# Side-chain swaps in a nanobody against PurS

The target is phosphoribosylformylglycinamidine synthase subunit PurS from Verrucomicrobiota.

Target sequence: MKFHVVVRPKAAVLDPQGAAVQEAMQHLGMPEVRSVRIGKYLEIEVEGDEAEFEPRLHQLCRDLLSNPVIEDYELRNAEAQGA

Starting nanobody, numbered sequentially along the chain: QVQLVESGGGLVQPGGSLRLSCAASGFLSDDYVHSWVRQAPGEGFEWVSSIYRRDYRYDGDSAKGRFTTSRDDAKNTLYLQMSNLQPEDTGVYYCATLDVRSILNQFTSWGQGTQVTVSS

The two are predicted to dock like this:
Amino acid sequence: MKFHVVVRPKAAVLDPQGAAVQEAMQHLGMPEVRSVRIGKYLEIEVEGDEAEFEPRLHQLCRDLLSNPVIEDYELRNAEAQGA
Amino acid sequence: QVQLVESGGGLVQPGGSLRLSCAASGFLSDDYVHSWVRQAPGEGFEWVSSIYRRDYRYDGDSAKGRFTTSRDDAKNTLYLQMSNLQPEDTGVYYCATLDVRSILNQFTSWGQGTQVTVSS
Repeated sequence: MKFHVVVRPKAAVLDPQGAAVQEAMQHLGMPEVRSVRIGKYLEIEVEGDEAEFEPRLHQLCRDLLSNPVIEDYELRNAEAQGA
Repeated sequence: QVQLVESGGGLVQPGGSLRLSCAASGFLSDDYVHSWVRQAPGEGFEWVSSIYRRDYRYDGDSAKGRFTTSRDDAKNTLYLQMSNLQPEDTGVYYCATLDVRSILNQFTSWGQGTQVTVSS
């Protein structure tokens, strides 16, 4: 089974990597850059085809792949996409 | 490796002010995001504010206009100045750190918390 996870910082939460990229873009010729927000995109392949994989992946998204205090995640089953 | 100890909590009346402190056992670092996080009874954690270096400060919706985060590098201490406190601000306030060099944005150190109670 294939899953996709997008992890993004919550609105207004400090994003240090985004801030560093913003500063670099400004110094390299785009002083007009007002904001850069960086997230993570994970492609996850799980061996087998079990219905319980999705709830188990949700648990890992909450406990490992994101920090629910400062981030939001979205988990999609890439093989079931389009429904 | 970094130990964090919060203090300055207590009982205040609505509209009151408190200053929370977070003493770090090591020095404050520009490689960490220093955050204030709170938890009301029976609820999950809510992000309150963060400071990164001296020039990046971010406040959550509940903190906007009322709370100010600062750092004192000479004392290795973070502060949360809270004003116009309301009963909804009641909870345990924690400081937490996040290493900006990590791939995942997990808090790696937490203090034990300090209780803030806003009640008449």

All structures here are computed, and every statement about binding rests on a prediction, not a measurement.

## 1. S102V and F107E

Both swaps are in the binder's CDR3, where S102 grazes target Q17 and F107 rests against target N67, V69 and I70. The mutant is predicted to bind worse. It has no reliable pose. Placing a charge against two hydrophobic side chains is a likely cause, though S102V may contribute.

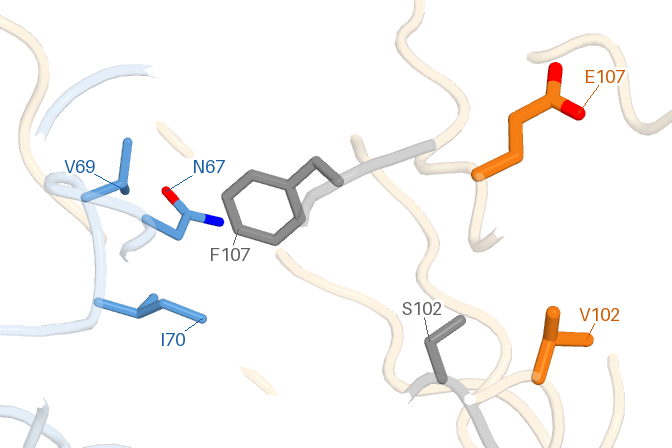
F107E and S102V laid onto the earlier pose near target N67, V69 and I70, with old side chains gray, new ones orange and target residues blue. Here and below, any dashes link polar atoms that lie close in one sampled model; the discussion ignores those that don't recur across predictions.

## 2. R53K and D59Q

In CDR2, R53 forms a salt bridge with target E23, and D59 brushes target A12. Predicted affinity is essentially unchanged. K53 finds no lasting partner and Q59 still only brushes A12, so the salt bridge appears dispensable.

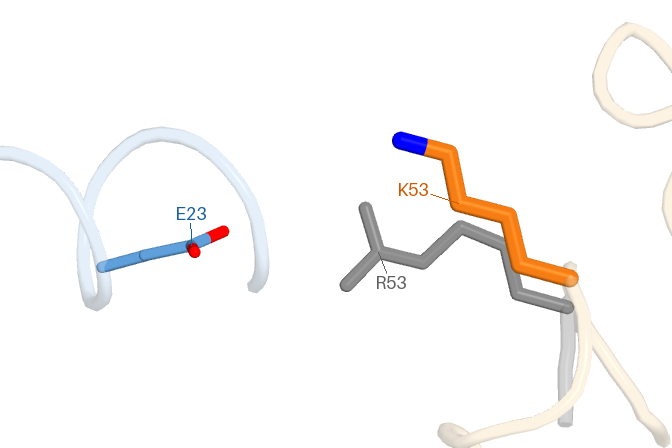
R53K beside target E23.

## 3. V33I and S50R

V33 in CDR1 touches target L14 and P16, while S50 in CDR2 touches the same leucine. Predicted binding is weaker, and the complex cannot be modelled with confidence. A long, charged arginine may fit poorly beside L14, but the two swaps cannot be separated here.

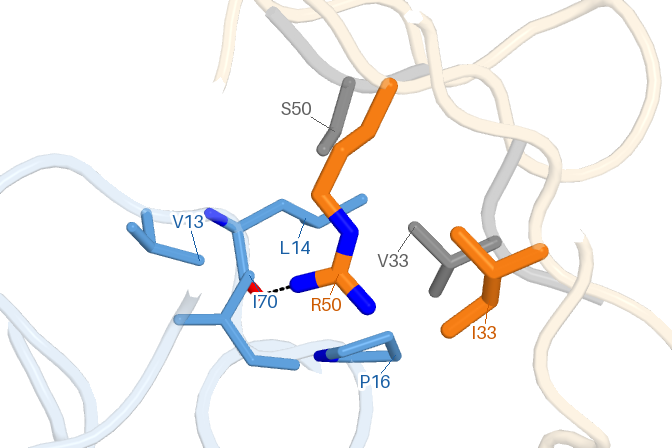
S50R and V33I near target V13, L14, P16 and I70.

## 4. D99E and L104F

In CDR3, D99 has no persistent target contact, and L104 lies against target K40 and L64. The mutant is predicted to bind about as well as the running best, still the starting design. E99 remains unengaged, and F104 touches target L64 and L65, suggesting that this helical patch accepts either large hydrophobic residue.

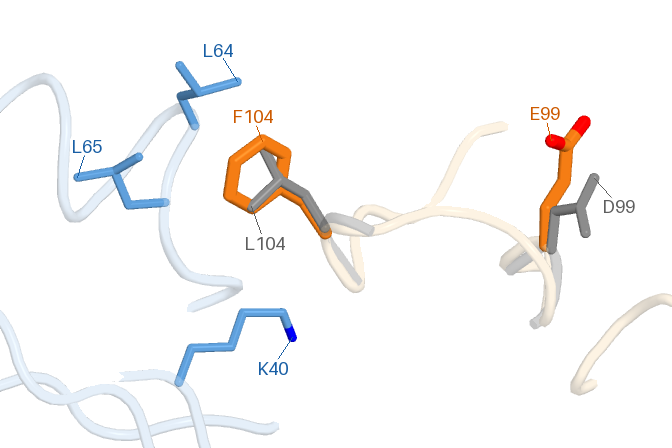
L104F and D99E, with target K40, L64 and L65.

## 5. Y58S and V100T

Y58 in CDR2 leans on target L14. V100 in CDR3 touches target P16 and makes a backbone hydrogen bond to target Q17. Predicted affinity increases, and this mutant becomes the running best.

S58 keeps the L14 contact and hydrogen-bonds to the backbone of target A12. T100 keeps P16 but loses the Q17 bond, and binder L104 leaves target K40. A small hydroxyl side chain that reaches the loop's backbone could explain the gain, although both swaps arrive together.

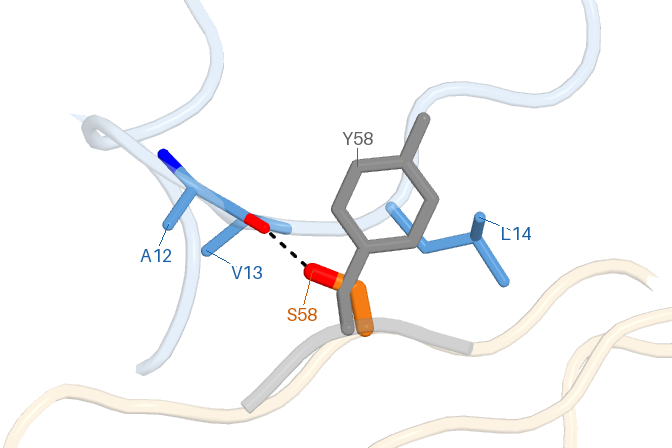
Y58S beside target A12, V13 and L14.

## 6. S50Q

Binder S50 touches target L14 without hydrogen-bonding to it. With glutamine here, predicted binding is stronger, and the swap is carried forward.

Q50 both contacts L14 and hydrogen-bonds to its backbone, probably because the longer side chain brings an amide within reach. The gain comes even though binder Y52 loses L14 and binder Y56 loses its hydrogen bond to target E23.

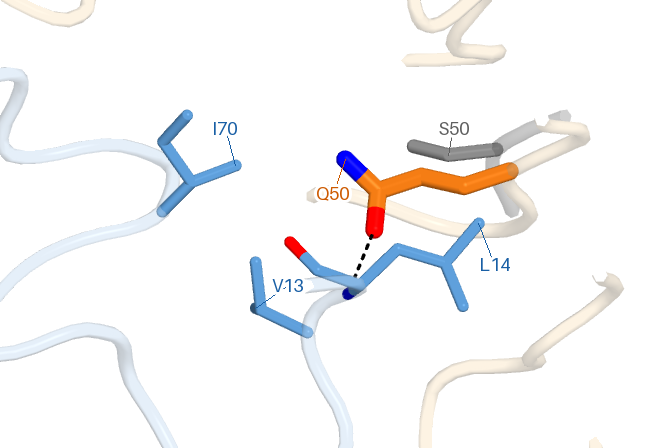
S50Q with target V13, L14 and I70.

## 7. I103Q and L104V

In CDR3, I103 makes a backbone hydrogen bond to target K40, and L104 rests on target L64. This pair is predicted to bind worse than the running best. Q103 preserves the bond and binder Y56 regains its bond to target E23, but V104 only skims K40 and L64. Valine may be too short for this patch, though I103Q could share the cost.

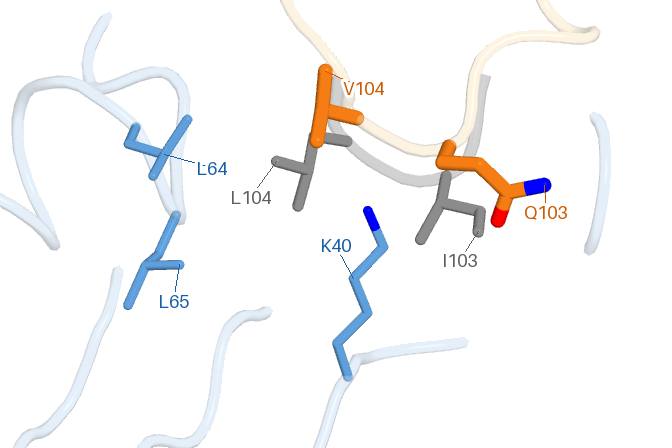
L104V and I103Q near target K40, L64 and L65.

## 8. Q106F and F107I

Binder Q106 hydrogen-bonds to the backbone of target L64 and S66, and its neighbour F107 covers target N67, V69 and I70. Predicted affinity decreases sharply, and no dependable pose emerges. Phenylalanine cannot supply glutamine's side-chain hydrogen bonds, and isoleucine lacks the broad ring, so either loss could be responsible.

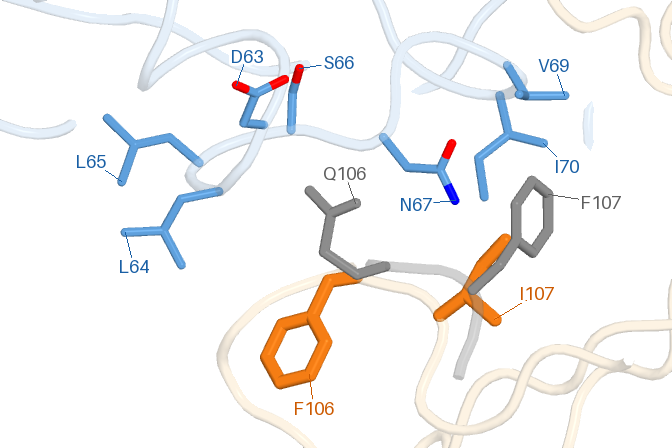
Q106F and F107I with target D63 through N67, V69 and I70.

## 9. S58R and S102G

Binder S58 bonds to the backbone of target A12 and touches target L14, whereas S102 has no regular partner. Predicted binding is weaker. R58 retains L14 but lacks the A12 bond, the likeliest reason for the drop. G102 remains unengaged, although it could make CDR3 more flexible.

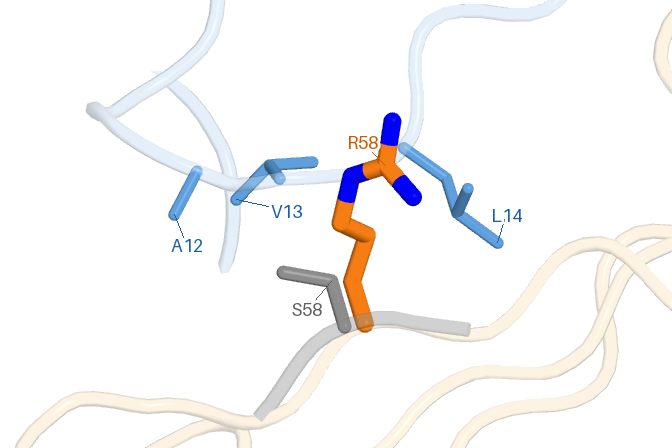
S58R beside target A12, V13 and L14.

## 10. Q50S and I103F

Binder Q50 touches target L14 and bonds to its backbone, while I103 makes its backbone bond to target K40. The mutant is predicted to bind worse. S50 keeps only the nonbonded L14 contact, and F103 merely grazes K40. Both lost hydrogen bonds may matter, and the return of the bond from binder Y56 to target E23 does not make up the difference.

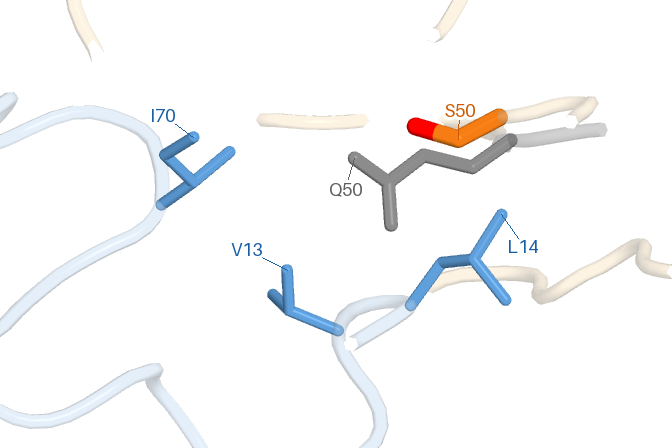
Q50S near target V13, L14 and I70.

## 11. S58Y

This swap restores the starting tyrosine in place of binder S58, which touches target L14 and bonds to the A12 backbone. Predicted affinity decreases greatly.

Y58 touches L14 but makes no A12 bond. Binder V33 and Y52 regain L14, and binder R53 regains its salt bridge to target E23, so additional contacts need not mean a better interface. This single swap isolates the value of S58, which probably lies in its small size and its bond to the backbone.

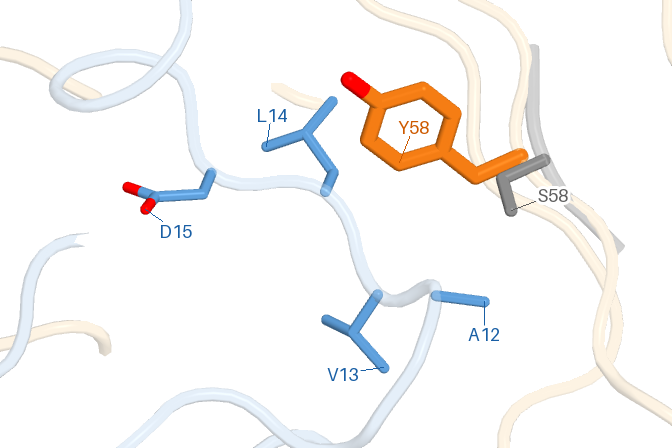
S58Y with target A12, V13, L14 and D15.

## 12. Y52D and L104F

Y52 in CDR2 sits against target P16, and L104 in CDR3 against target L64. Predicted binding is weaker than for the running best. D52 touches target L14 instead of P16, while F104 reaches L64 and L65. Since L104F was tolerated in mutant 4, the likelier cause is a small, charged residue leaving the proline less covered.

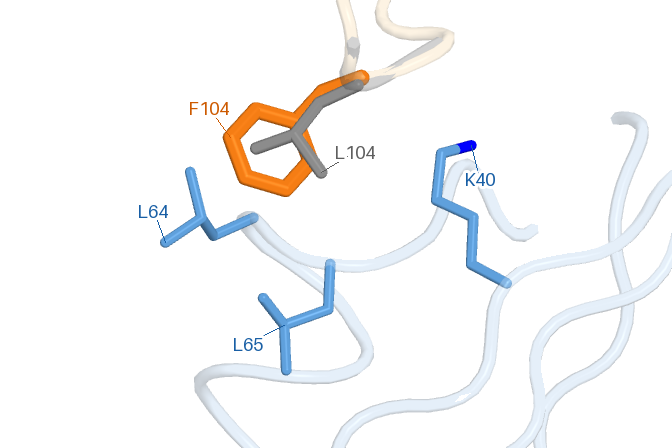
L104F beside target K40, L64 and L65.

## 13. Y52F and L104F

The same binder residues, Y52 on target P16 and L104 on target L64, now both become phenylalanine. Predicted affinity holds about level, and the running best stays. F52 keeps P16, and F104 again spans L64 and L65. The tyrosine hydroxyl seems unnecessary, and the comparison points to Y52D as the liability in mutant 12.

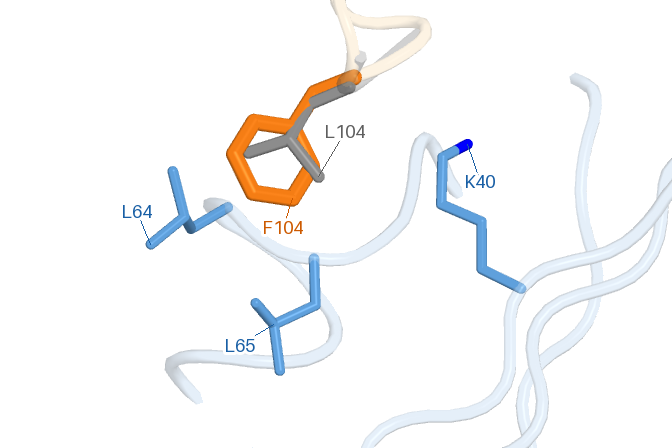
L104F with target K40, L64 and L65.

## 14. R57K

R57 in CDR2 makes only glancing contact with target L14. The mutant is predicted to bind much as before. K57 is equally peripheral and keeps the positive charge, so the interface probably senses little difference.

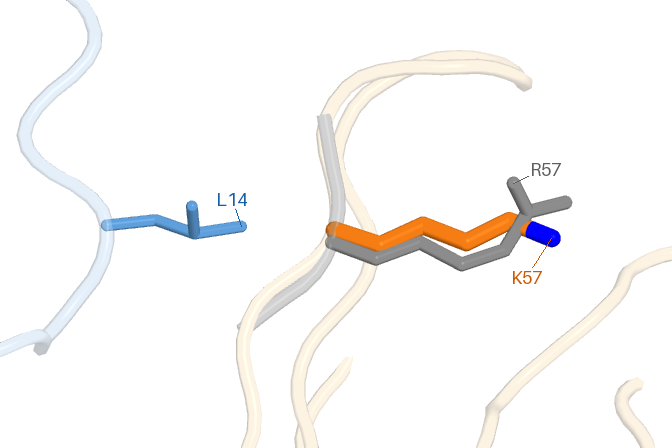
R57K near target L14.

## 15. L28F and Q50S

L28 in CDR1 has no stable target contact, while Q50 touches target L14 and bonds to its backbone. Predicted affinity decreases. F28 stays unengaged, and S50 loses the bond, although binder Y52 regains L14. Together with mutants 6 and 10, this supports a real preference for glutamine over serine in these models.

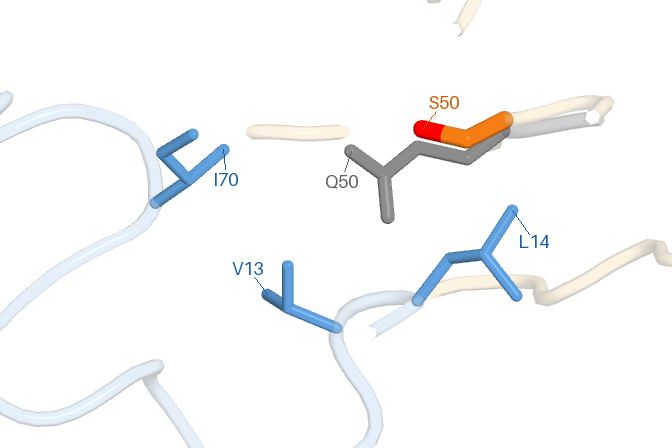
Q50S beside target V13, L14 and I70.

## 16. Y56K and D59H

In CDR2, Y56 lies against target L14 and A19, and D59 brushes target A12. Predicted binding is about the same, and neither swap is kept. K56 only skims L14, and H59 stays marginal. The contacts do not explain why losing the ring costs so little.

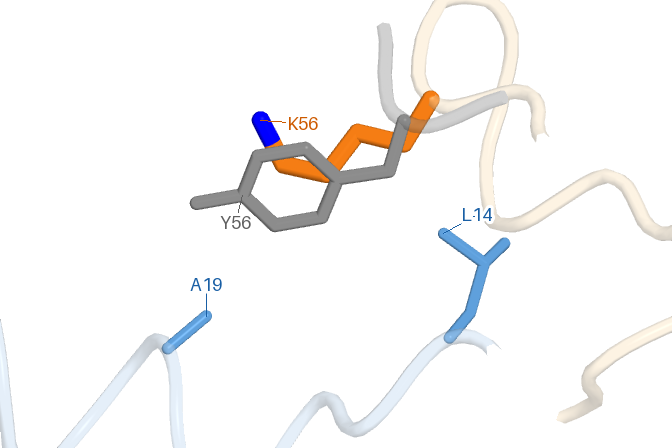
Y56K with target L14 and A19.

## 17. I103L and F107V

Binder I103 makes its backbone bond to target K40, and F107 lies across target N67, V69 and I70. The mutant is predicted to bind far worse, with no trustworthy pose. Leucine is a mild change, whereas valine removes much of the ring's surface. All three mutants replacing F107 lack a reliable pose, which implicates it, although each carries a second swap.

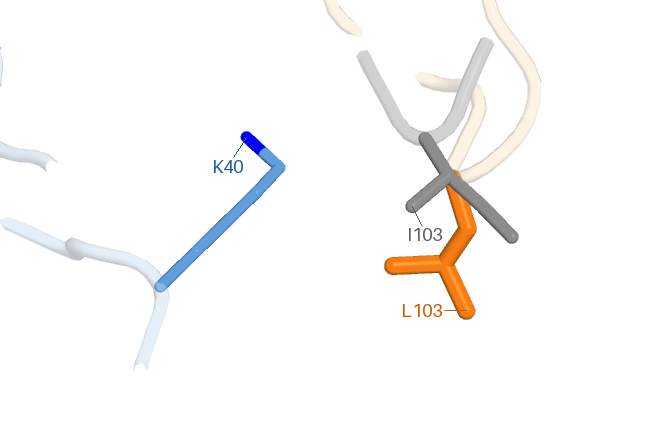
I103L laid onto the earlier pose beside target K40.

## 18. V33I and Y52M

V33 in CDR1 and Y52 in CDR2 both touch target P16. Predicted binding is stronger, and this mutant becomes the running best.

I33 reaches target L14 as well as P16, and M52 keeps P16. Binder Y56 gains contact with P16 and a hydrogen bond to the backbone of target D15. A larger aliphatic residue beside a flexible methionine may fit the loop more closely, but neither swap can be credited alone. The result also makes S50R the likelier problem in mutant 3.

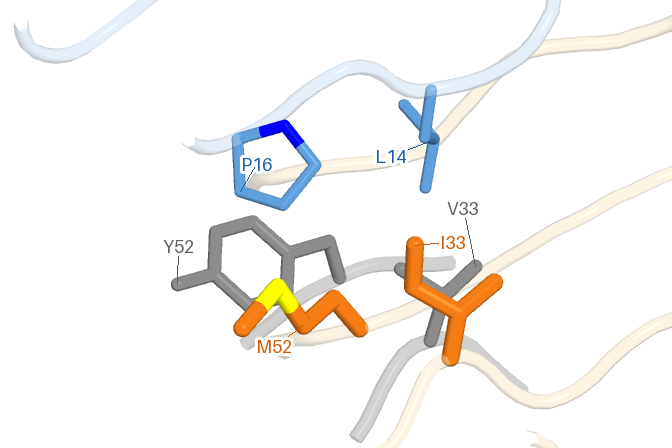
V33I and Y52M with target L14 and P16.

## What PurS wants from a binder

The best design overall is mutant 18, carrying V33I, S50Q, Y52M, Y58S and V100T. It is predicted to bind far better than the start, with moderate confidence in the modelled interface.

Final sequence: QVQLVESGGGLVQPGGSLRLSCAASGFLSDDYIHSWVRQAPGEGFEWVSQIMRRDYRSDGDSAKGRFTTSRDDAKNTLYLQMSNLQPEDTGVYYCATLDTRSILNQFTSWGQGTQVTVSS

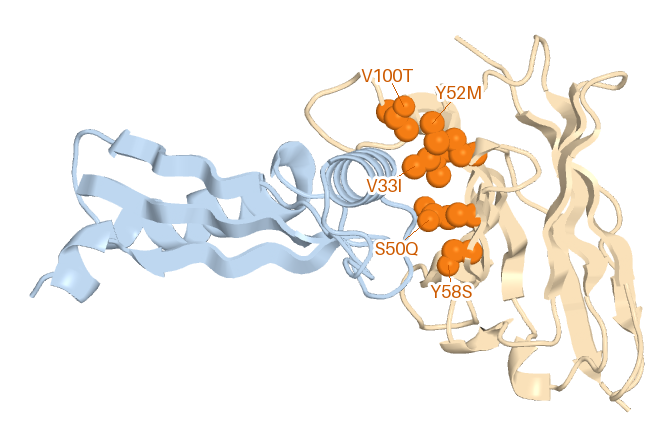
The final complex, with the target pale blue, the binder pale orange and side chains that differ from the start as orange spheres.

Along the target stretch from A12 to P16, the predictions favor polar side chains that reach the backbone, surrounded by nonpolar contact. Binder S58 bonds to A12 and Q50 to L14, and both are supported by single swaps. I33 and M52 cover the L14 and P16 surface, with T100 also on P16. Binder Y56 bonds to D15, though it appeared replaceable in an earlier design.

Around target L64 to E71, the predictions favor keeping F107 against V69 and I70, Q106 bonded to the L64 and S66 backbone, and leucine or phenylalanine at binder position 104. The backbone bond from binder I103 to target K40 persists in the final design. So do the untested contacts of binder N105 with target N67 and E71, framework V37 with target V69, and framework W47 with target A12, V13 and I70.

The predictions disfavor tyrosine or arginine at binder position 58, serine at 50 and aspartate at 52. On evidence from paired swaps, they also disfavor arginine at 50, valine at 104 and replacing Q106 or F107. Restoring contacts with target E23 brings no evident predicted benefit.